# Tuning an antibody against a nematode WD-repeat protein

The target is a WD domain, G-beta repeat protein from Strongyloidea, possibly one domain of the full protein.

Target sequence: MSQMFSDVFGEVLCAKASPFESSIILVGFSSGCLALYRLGQLNPATVLTPPSSSRKPVSSVEWSPISQSIMYSLHGYSRLLVWDLSMGRTPLAVNDLSQQIPARVVNTCIWLQKSENPSRSGIAYLALGLSSGKVEVHALETARAKKEGNLLSTLKALDE

The binder is an antibody Fv, starting from: VH: EVQLVESGGGLVQPGGSLRLSCAASGFKKKLGFMHWVRQAPGKGLEWVASINAKLGTSYYADSVKGRFTISADTSKNTAYLQMNSLRAEDTAVYYCARLRRSRTQPPIFAYWGQGTLVTVSS VL: DIQMTQSPSSLSASVGDRVTITCRASQSIDYDLAWYQQKPGKAPKLLIYSAENLESGVPSRFSGSRSGTDFTLTISSLQPEDFATYYCQQILIIRRTFGEGTKVEIK

A model of the two together, with the target as the first chain:
């Protein structure tokens, strides 16, 4: 099965399926836009347009391994945007990493480090691959939502 | 005529608790996103907390994290702010606010209540 | 994380004066800034959204502008009802921060 993504946003540069709902794919474009697609559907379920200063090629996207509605996108090798779909299409954060990191961020990797005690929450980590050849690992805060809805219901609420 | 009405303010000792309510009426849509903004006497405006009433997702200012809890009851069209471990610096008029939604513009605080005064004093 | 530095903290002006209030963001916020007016004992009132757009019912003597991370609210000819405190607010991200306010007083 092949999936066509809309070319009005430029070239597809990256895509990752949700670890919580595998039929949902987050796609990053050369225009700086992001789109969420359901497998088998031509049109996106929603589109995220970054602020003008971050409308640069999206070289990497990540899903939070803990919170179904939280995503990360890397724009122009230096801007890391954080999104929470449960709070709308407004970014949760816009981080200009060039202020702290003297190298370009060329890719990312996200994972959950589980606690050895299964009754405790794990810590999500984001690794930043740098053009200098170094890797920076950052601990991410757990989402503060008291209630987690599923990703499909969150996307439906966003359209309403 | 849209209206937001806060209640529950009053005098409380440091370390005490209060629960504020914000009743919404006249809006076409039921309670969606609701927000609390406070203003200490003679000081400026400070965003405190926001909630998506439908999904329960909430965010807090660093100054109140761990002490305040925002919640909502959509059946009563009402948002709440539970304030625990109150400090003197929490003394303020607390406003609830609601965003005006737009397809083309970022949401903005277009609707405000009258405010309710919380005084934290021994 | 986004700091809004507003200046001056207060100013004195006469009716008819041109008044300018500035607000600087600690990072680029595009046009995602709102201006509010607040009179004593009242809730804030939205004046300008998206940096430059007048809210419905706001007099045309109010205007907003942007140059990079610097934003300006201008009152072209101050009226008696304009003596108030003015706040900017970034609306770029969910954690919406306000400037510290500018009190406009009678000279």
């Amino acid at each position: 099965m092949s999936q066509m993504f809309s070319d009005v946003f430029g070239e597809v540069l990256c895509a990752k399926a949700s670890p919580f709902e595998s039929s949902i794919i987050l796609v990053g474009f050369s225009s700086g836009c992001l789109a969420l697609y359901r497998l088998g559907q031509l049109n996106p379920a929603t589109v995220l347009t970054p602020p003008s200063s971050s409308r640069k090629p999206v070289s990497s996207v990540e899903w939070s391994p803990i919170s179904q509605s939280i995503m990360y996108s890397l724009h122009g090798y230096s801007r890391l945007l954080v999104w929470d779909l449960s709070m709308g299409r407004t970014p949760l954060a816009v981080n200009d990493l060039s202020q702290q990191i003297p190298a370009r961020v060329v890719n990312t990797c996200i994972w959950l480090q589980k606690s050895e005690n299964p009754s405790r929450s794990g810590i999500a980590y984001l690794a930043l691959g740098l053009s200098s050849g170094k890797v920076e690992v950052h601990a991410l805060e757990t989402a503060r939502a008291k209630k987690e809805g599923n990703l499909l219901s969150t996307l439906k609420a966003l359209d309403e | 005529e849209v209206q937001l009405v806060e209640s529950g303010g009053g005098l409380v000792q440091p370390g005490g608790s209060l629960r504020l309510s914000c009743a919404a009426s006249g809006f076409k849509k039921k309670l969606g996103f609701m927000h609390w903004v406070r203003q200490a006497p003679g000081k400026g405006l400070e965003w405190v907390a926001s909630i998506n009433a439908k999904l329960g997702t909430s965010y807090y200012a660093d100054s109140v994290k761990g002490r305040f809890t925002i919640s909502a009851d959509t059946s009563k069209n009402t948002a709440y702010l539970q304030m625990n471990s109150l400090r003197a610096e929490d003394t303020a008029v607390y406003y609830c606010a609601r965003l005006r939604r737009s397809r083309t513009q970022p949401p903005i605080f277009a609707y405000w209540g009258q405010g309710t005064l919380v005084t934290v004093s021994s | 994380d986004i700091q809004m530095t507003q200046s001056p903290s207060s100013l004195s002006a006469s009716v008819g004066d041109r008044v300018t209030i500035t607000c600087r963001a600690s990072q680029s916020i595009d046009y995602d800034l709102a201006w509010y007016q607040q009179k004593p004992g009242k809730a804030p009132k939205l004046l300008i959204y998206s940096a430059e757009n007048l809210e419905s019912g706001v007099p045309s003597r109010f205007s907003g502008s942007r140059s990079g991370t610097d934003f300006t609210l201008t009152i072209s000819s101050l009226q008696p009802e304009d003596f108030a405190t003015y706040y900017c607010q970034q609306i770029l991200i969910i954690r919406r921060t306000f400037g510290e306010g500018t009190k406009v007083e009678i000279k």

Numbering runs sequentially along each chain. The target's site includes a stretch of strand and loop from Asp84 to Val94, a loop bearing Pro51 and Ser52, and a helix near the C-terminus. All structures and binding outcomes here are computational predictions, not measurements. Each trial is compared with the parent, the best design so far.

## Trial 1: light-chain L92S/I93Y

Predicted affinity after light-chain L92S/I93Y is reduced. In the parent, light-chain Leu92 rests against target Pro51 and Val94, and light-chain Ile93 against target Pro91, Leu92 and Ala93. The variant cannot be placed reliably, so disruption of this nonpolar patch is only an inference. The parent stays.

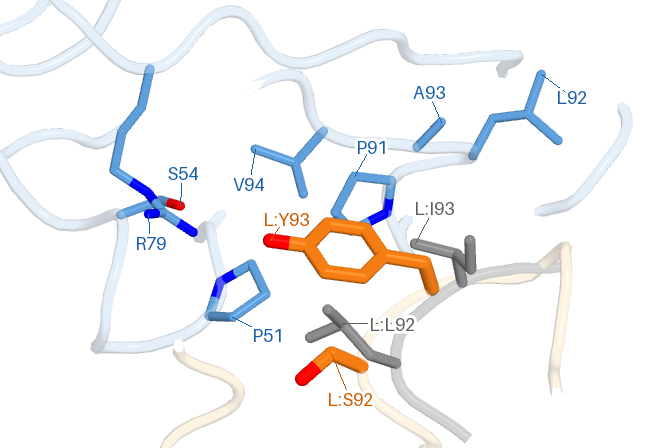
Light-chain L92S/I93Y near target Pro51 and Pro91 to Val94, with old side chains gray, new ones orange and target residues blue. Throughout, dashed lines are the polar contacts of just the one model drawn; the text counts only contacts that most of the models share.

## Trial 2: heavy-chain N52Y/T57N

Carrying heavy-chain N52Y/T57N, the binder is expected to attach far less firmly. Both original residues hydrogen-bond to target Ser86, and the threonine also touches target Met87. Bulk or altered geometry may spoil those bonds, but no dependable structure emerges to check. Both substitutions are dropped.

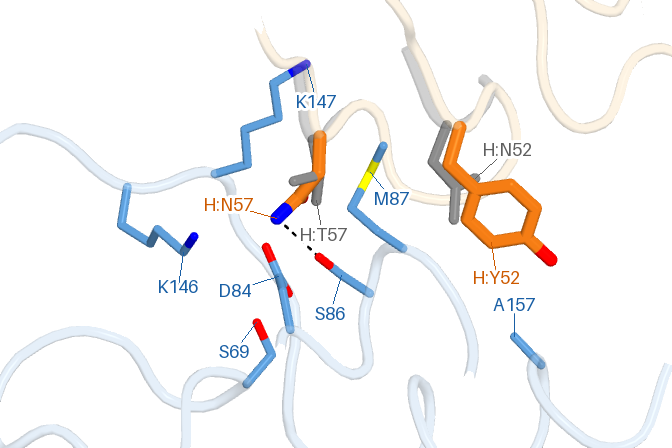
Heavy-chain N52Y/T57N with target Asp84, Ser86 and Met87.

## Trial 3: light-chain D30N

The model predicts impaired binding for light-chain D30N. Aspartate hydrogen-bonds to both the backbone and side chain of target Ser52, whereas asparagine loses the backbone bond. A carboxylate, with two accepting oxygens, probably suits this loop better than an amide. Aspartate stays.

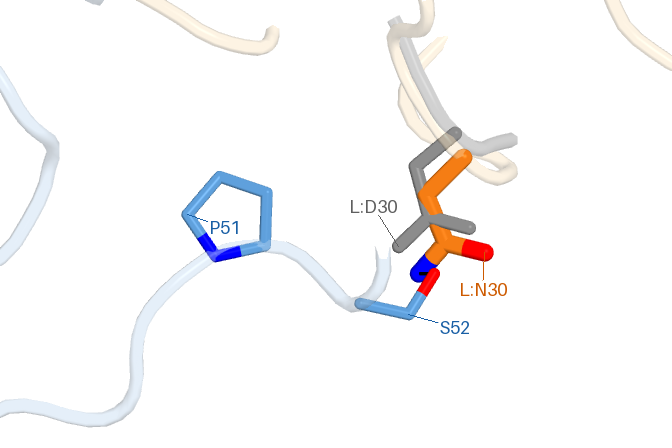
Light-chain D30N beside target Pro51 and Ser52.

## Trial 4: heavy-chain F33W

The heavy-chain F33W variant's computed affinity is far lower than the parent's. Phenylalanine lies against target Met87, where the larger indole may not fit, although the variant's placement is too uncertain to say. Phenylalanine is retained.

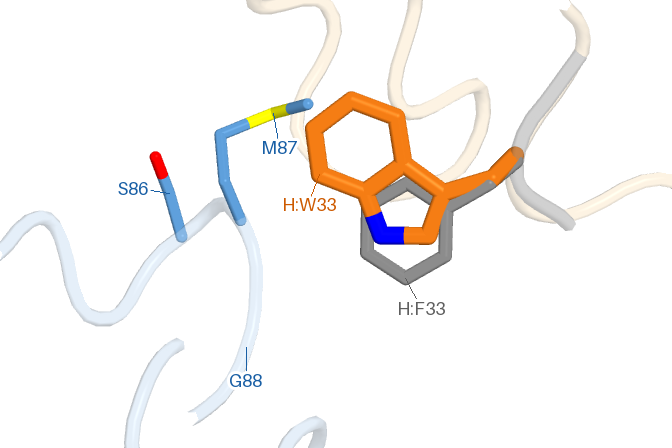
Heavy-chain F33W, laid onto the parent's pose, with target Ser86, Met87 and Gly88.

## Trial 5: heavy-chain T57R/S58T

Predicted affinity after heavy-chain T57R/S58T falls sharply. In the parent, heavy-chain Thr57 contacts target Ser86 and Met87, while heavy-chain Ser58 has no lasting contact. That makes the long, charged arginine the likelier cause, though there is no trustworthy structure to inspect. The parent stands.

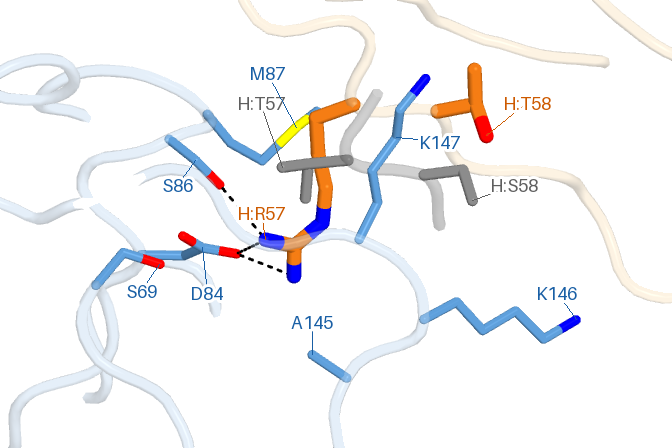
Heavy-chain T57R/S58T with target Asp84, Ser86 and Met87.

## Trial 6: heavy-chain S50V

Carrying heavy-chain S50V, the binder is predicted to attach more firmly. Serine only grazes target Met87, but valine packs against it, plausibly giving the hydrophobic methionine a more complete nonpolar surround. This variant becomes the parent.

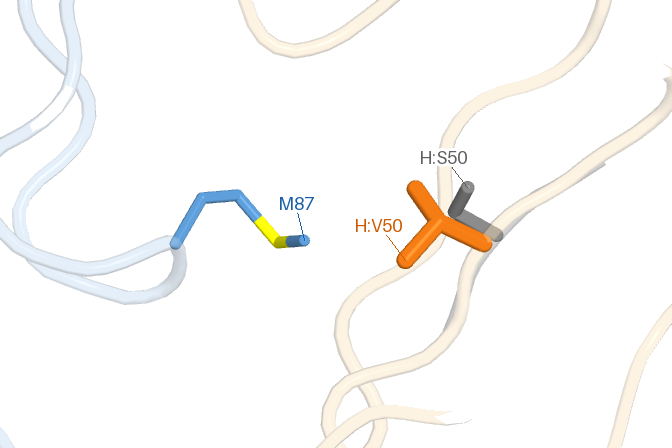
Heavy-chain S50V beside target Met87.

## Trial 7: heavy-chain V50S/Q105L

The model predicts impaired binding for heavy-chain V50S/Q105L. Restoring serine gives up most of that position's contact with target Met87, while heavy-chain position 105 makes no consistent contact in either form. Given trial 6, the reversion probably explains the loss. Neither substitution is kept.

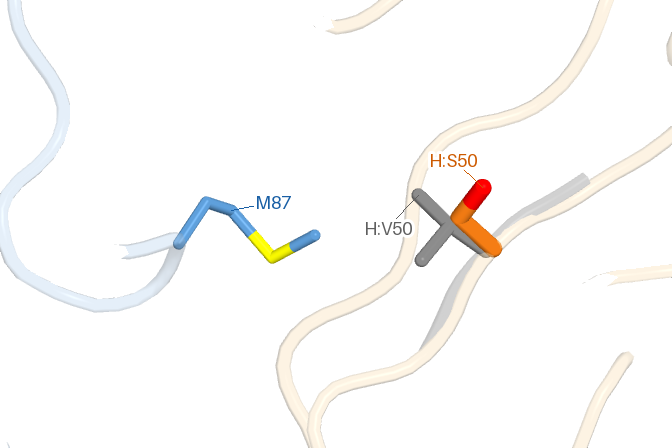
Heavy-chain V50S beside target Met87.

## Trial 8: heavy-chain T57V, light-chain L92S

With heavy-chain T57V and light-chain L92S, computed affinity is lower than the parent's. Valine preserves threonine's packing but has no hydroxyl to bond with target Ser86. The light-chain serine loses target Val94 and merely brushes Pro51, Thr90 and Pro91. Heavy-chain Leu55 also leaves target Thr154. Any of these losses may contribute, and the parent stays.

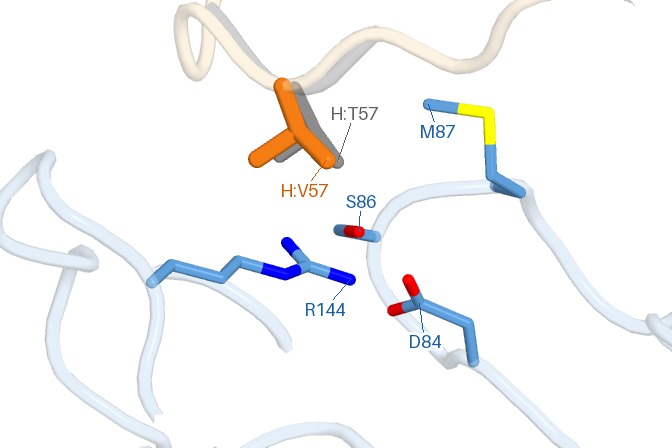
Heavy-chain T57V with target Asp84, Ser86 and Met87.

## Trial 9: heavy-chain T57P/Y59W

Predicted affinity after heavy-chain T57P/Y59W is greatly reduced. Proline loses the hydrogen bond to target Ser86 and the contact with Met87. Tryptophan still bonds to target Asp84 and newly reaches Ile70 and Ala143.

Elsewhere, heavy-chain Lys65 gains a salt bridge to target Glu141, while heavy-chain Leu55 loses target Ala157 and light-chain Leu92 loses target Val94. The binder may have shifted, with the new contacts failing to compensate. The pair is discarded.

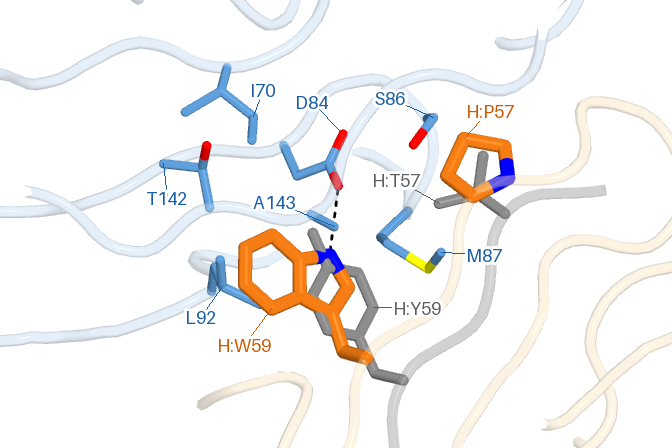
Heavy-chain T57P/Y59W with target Ile70, Asp84, Ser86, Met87 and Leu92.

## Trial 10: heavy-chain G32K, light-chain R95F

Carrying heavy-chain G32K and light-chain R95F, the binder is expected to attach more firmly. Neither original residue engages the target steadily. Now lysine hydrogen-bonds to the backbone of target Ala157, and phenylalanine meets target Leu92. Either contact could account for the gain, and both substitutions enter the parent.

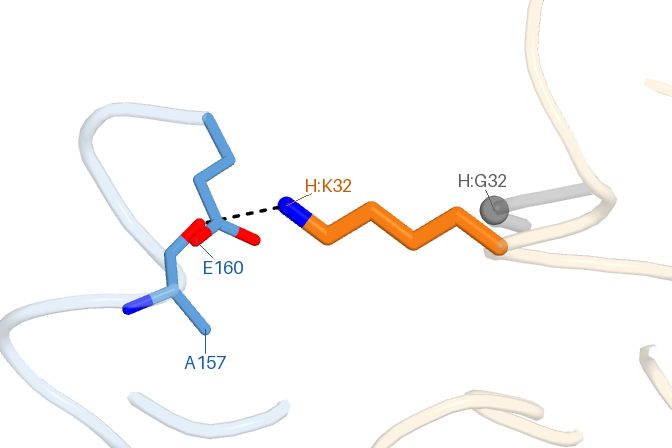
Heavy-chain G32K with target Ala157 and Glu160.

## Trial 11: heavy-chain T57E, light-chain D30H

The model predicts severely impaired binding for heavy-chain T57E with light-chain D30H. These replace hydrogen-bond partners of target Ser86 and Ser52, respectively. Glutamate might also be repelled by target Asp84, but without a reliable pose this is conjecture. The parent is unchanged.

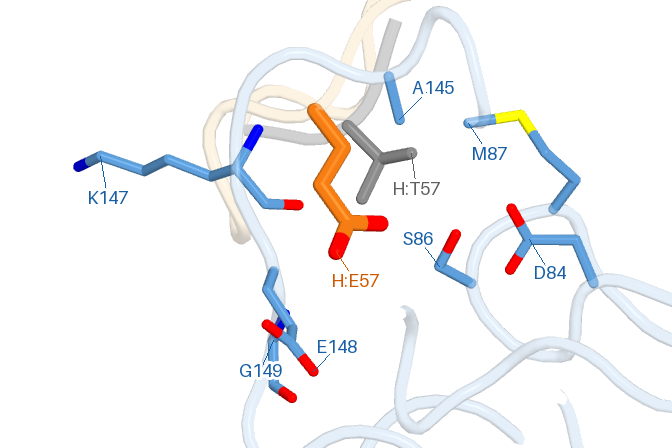
Heavy-chain T57E, laid onto the parent's pose, with target Asp84, Ser86 and Met87.

## Trial 12: heavy-chain L55A/T57V

The heavy-chain L55A/T57V variant's computed affinity is lower than the parent's. Leucine spans target Ser86, Thr154 and Ala157, which alanine seems too short to reach. Valine touches target Met87 but gives up threonine's bond and packing with Ser86. Both substitutions thus withdraw contacts from the same serine, and neither is kept.

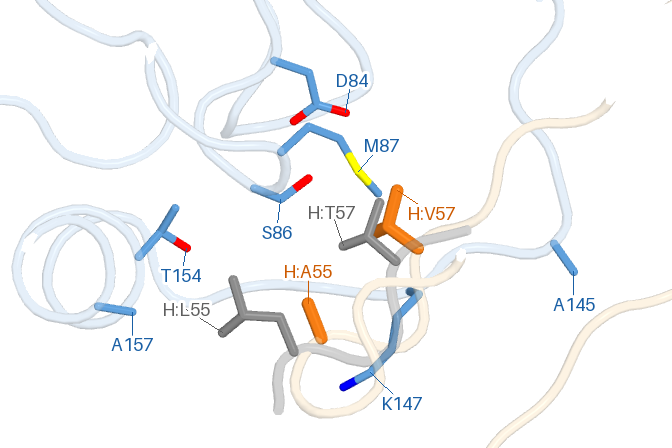
Heavy-chain L55A/T57V with target Ser86, Met87, Thr154 and Ala157.

## Trial 13: heavy-chain Y59F

Predicted affinity after heavy-chain Y59F drops steeply. The ring still meets target Met87 and Leu92, but its hydrogen bond to Asp84 is gone. Heavy-chain Thr57 also switches its bond from the side chain of target Ser86 to the backbone, and light-chain Asp30 loses packing with target Ser52. Since only a hydroxyl is removed, its bond probably anchors the surrounding interface. Tyrosine stays.

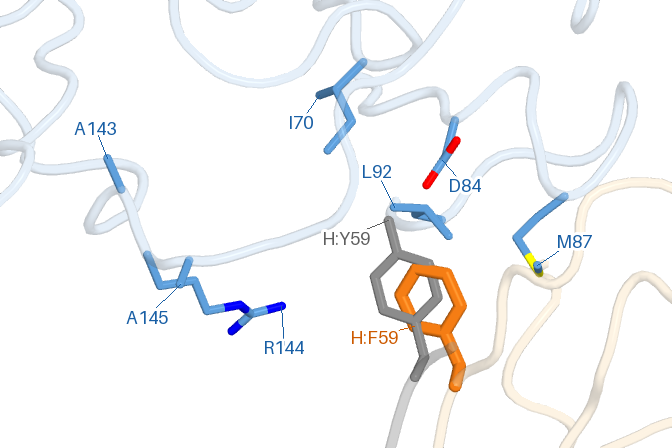
Heavy-chain Y59F with target Asp84, Met87 and Leu92.

## Trial 14: light-chain I94V/F95M

Carrying light-chain I94V/F95M, the binder is predicted to attach more firmly. Valine keeps isoleucine's backbone hydrogen bond with target Pro91 and its packing against Met87 and Leu92, and adds Thr90. Methionine loses phenylalanine's contact with target Leu92. Meanwhile, heavy-chain Phe33 gains target Ser86, and heavy-chain Val50 regains a lapsed contact with target Met87. Slimmer side chains may let the interface settle more closely, though their effects cannot be separated. Both are kept.

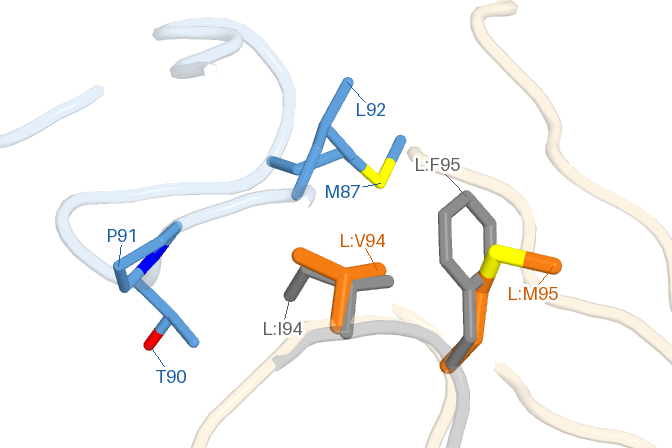
Light-chain I94V/F95M with target Met87, Thr90, Pro91 and Leu92.

## What this target wants from a binder

The best design comes from trial 14 and is predicted to bind far better than the start. It carries heavy-chain G32K/S50V and light-chain I94V/R95M.

Final sequence: VH: EVQLVESGGGLVQPGGSLRLSCAASGFKKKLKFMHWVRQAPGKGLEWVAVINAKLGTSYYADSVKGRFTISADTSKNTAYLQMNSLRAEDTAVYYCARLRRSRTQPPIFAYWGQGTLVTVSS VL: DIQMTQSPSSLSASVGDRVTITCRASQSIDYDLAWYQQKPGKAPKLLIYSAENLESGVPSRFSGSRSGTDFTLTISSLQPEDFATYYCQQILIVMRTFGEGTKVEIK

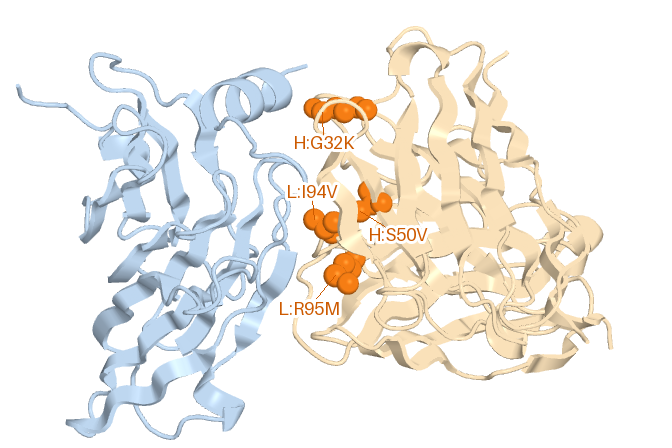
The final complex, with the target pale blue, the binder pale orange and side chains that differ from the start as orange spheres.

The predictions favor a close nonpolar surround for target Met87, including heavy-chain Phe33, Val50 and Tyr59 and light-chain Val94. Alongside, aliphatic light-chain Leu92 and Ile93 cover target Pro51 and Pro91 to Val94.

They also favor specific polar partners: the heavy-chain Tyr59 hydroxyl for target Asp84, compact heavy-chain Asn52 and Thr57 for target Ser86, and the light-chain Asp30 carboxylate for target Ser52. Near the target's C-terminus, basic heavy-chain Lys32, Lys54 and Arg101 engage Glu160, though none is tested alone.

The predictions argue against removing those hydrogen-bonding groups, enlarging heavy-chain Phe33, or returning heavy-chain Val50 to serine. Variants that shorten heavy-chain Leu55 or light-chain Leu92, or replace heavy-chain Thr57, all fare worse too, but each carries a second substitution, so those warnings are less certain.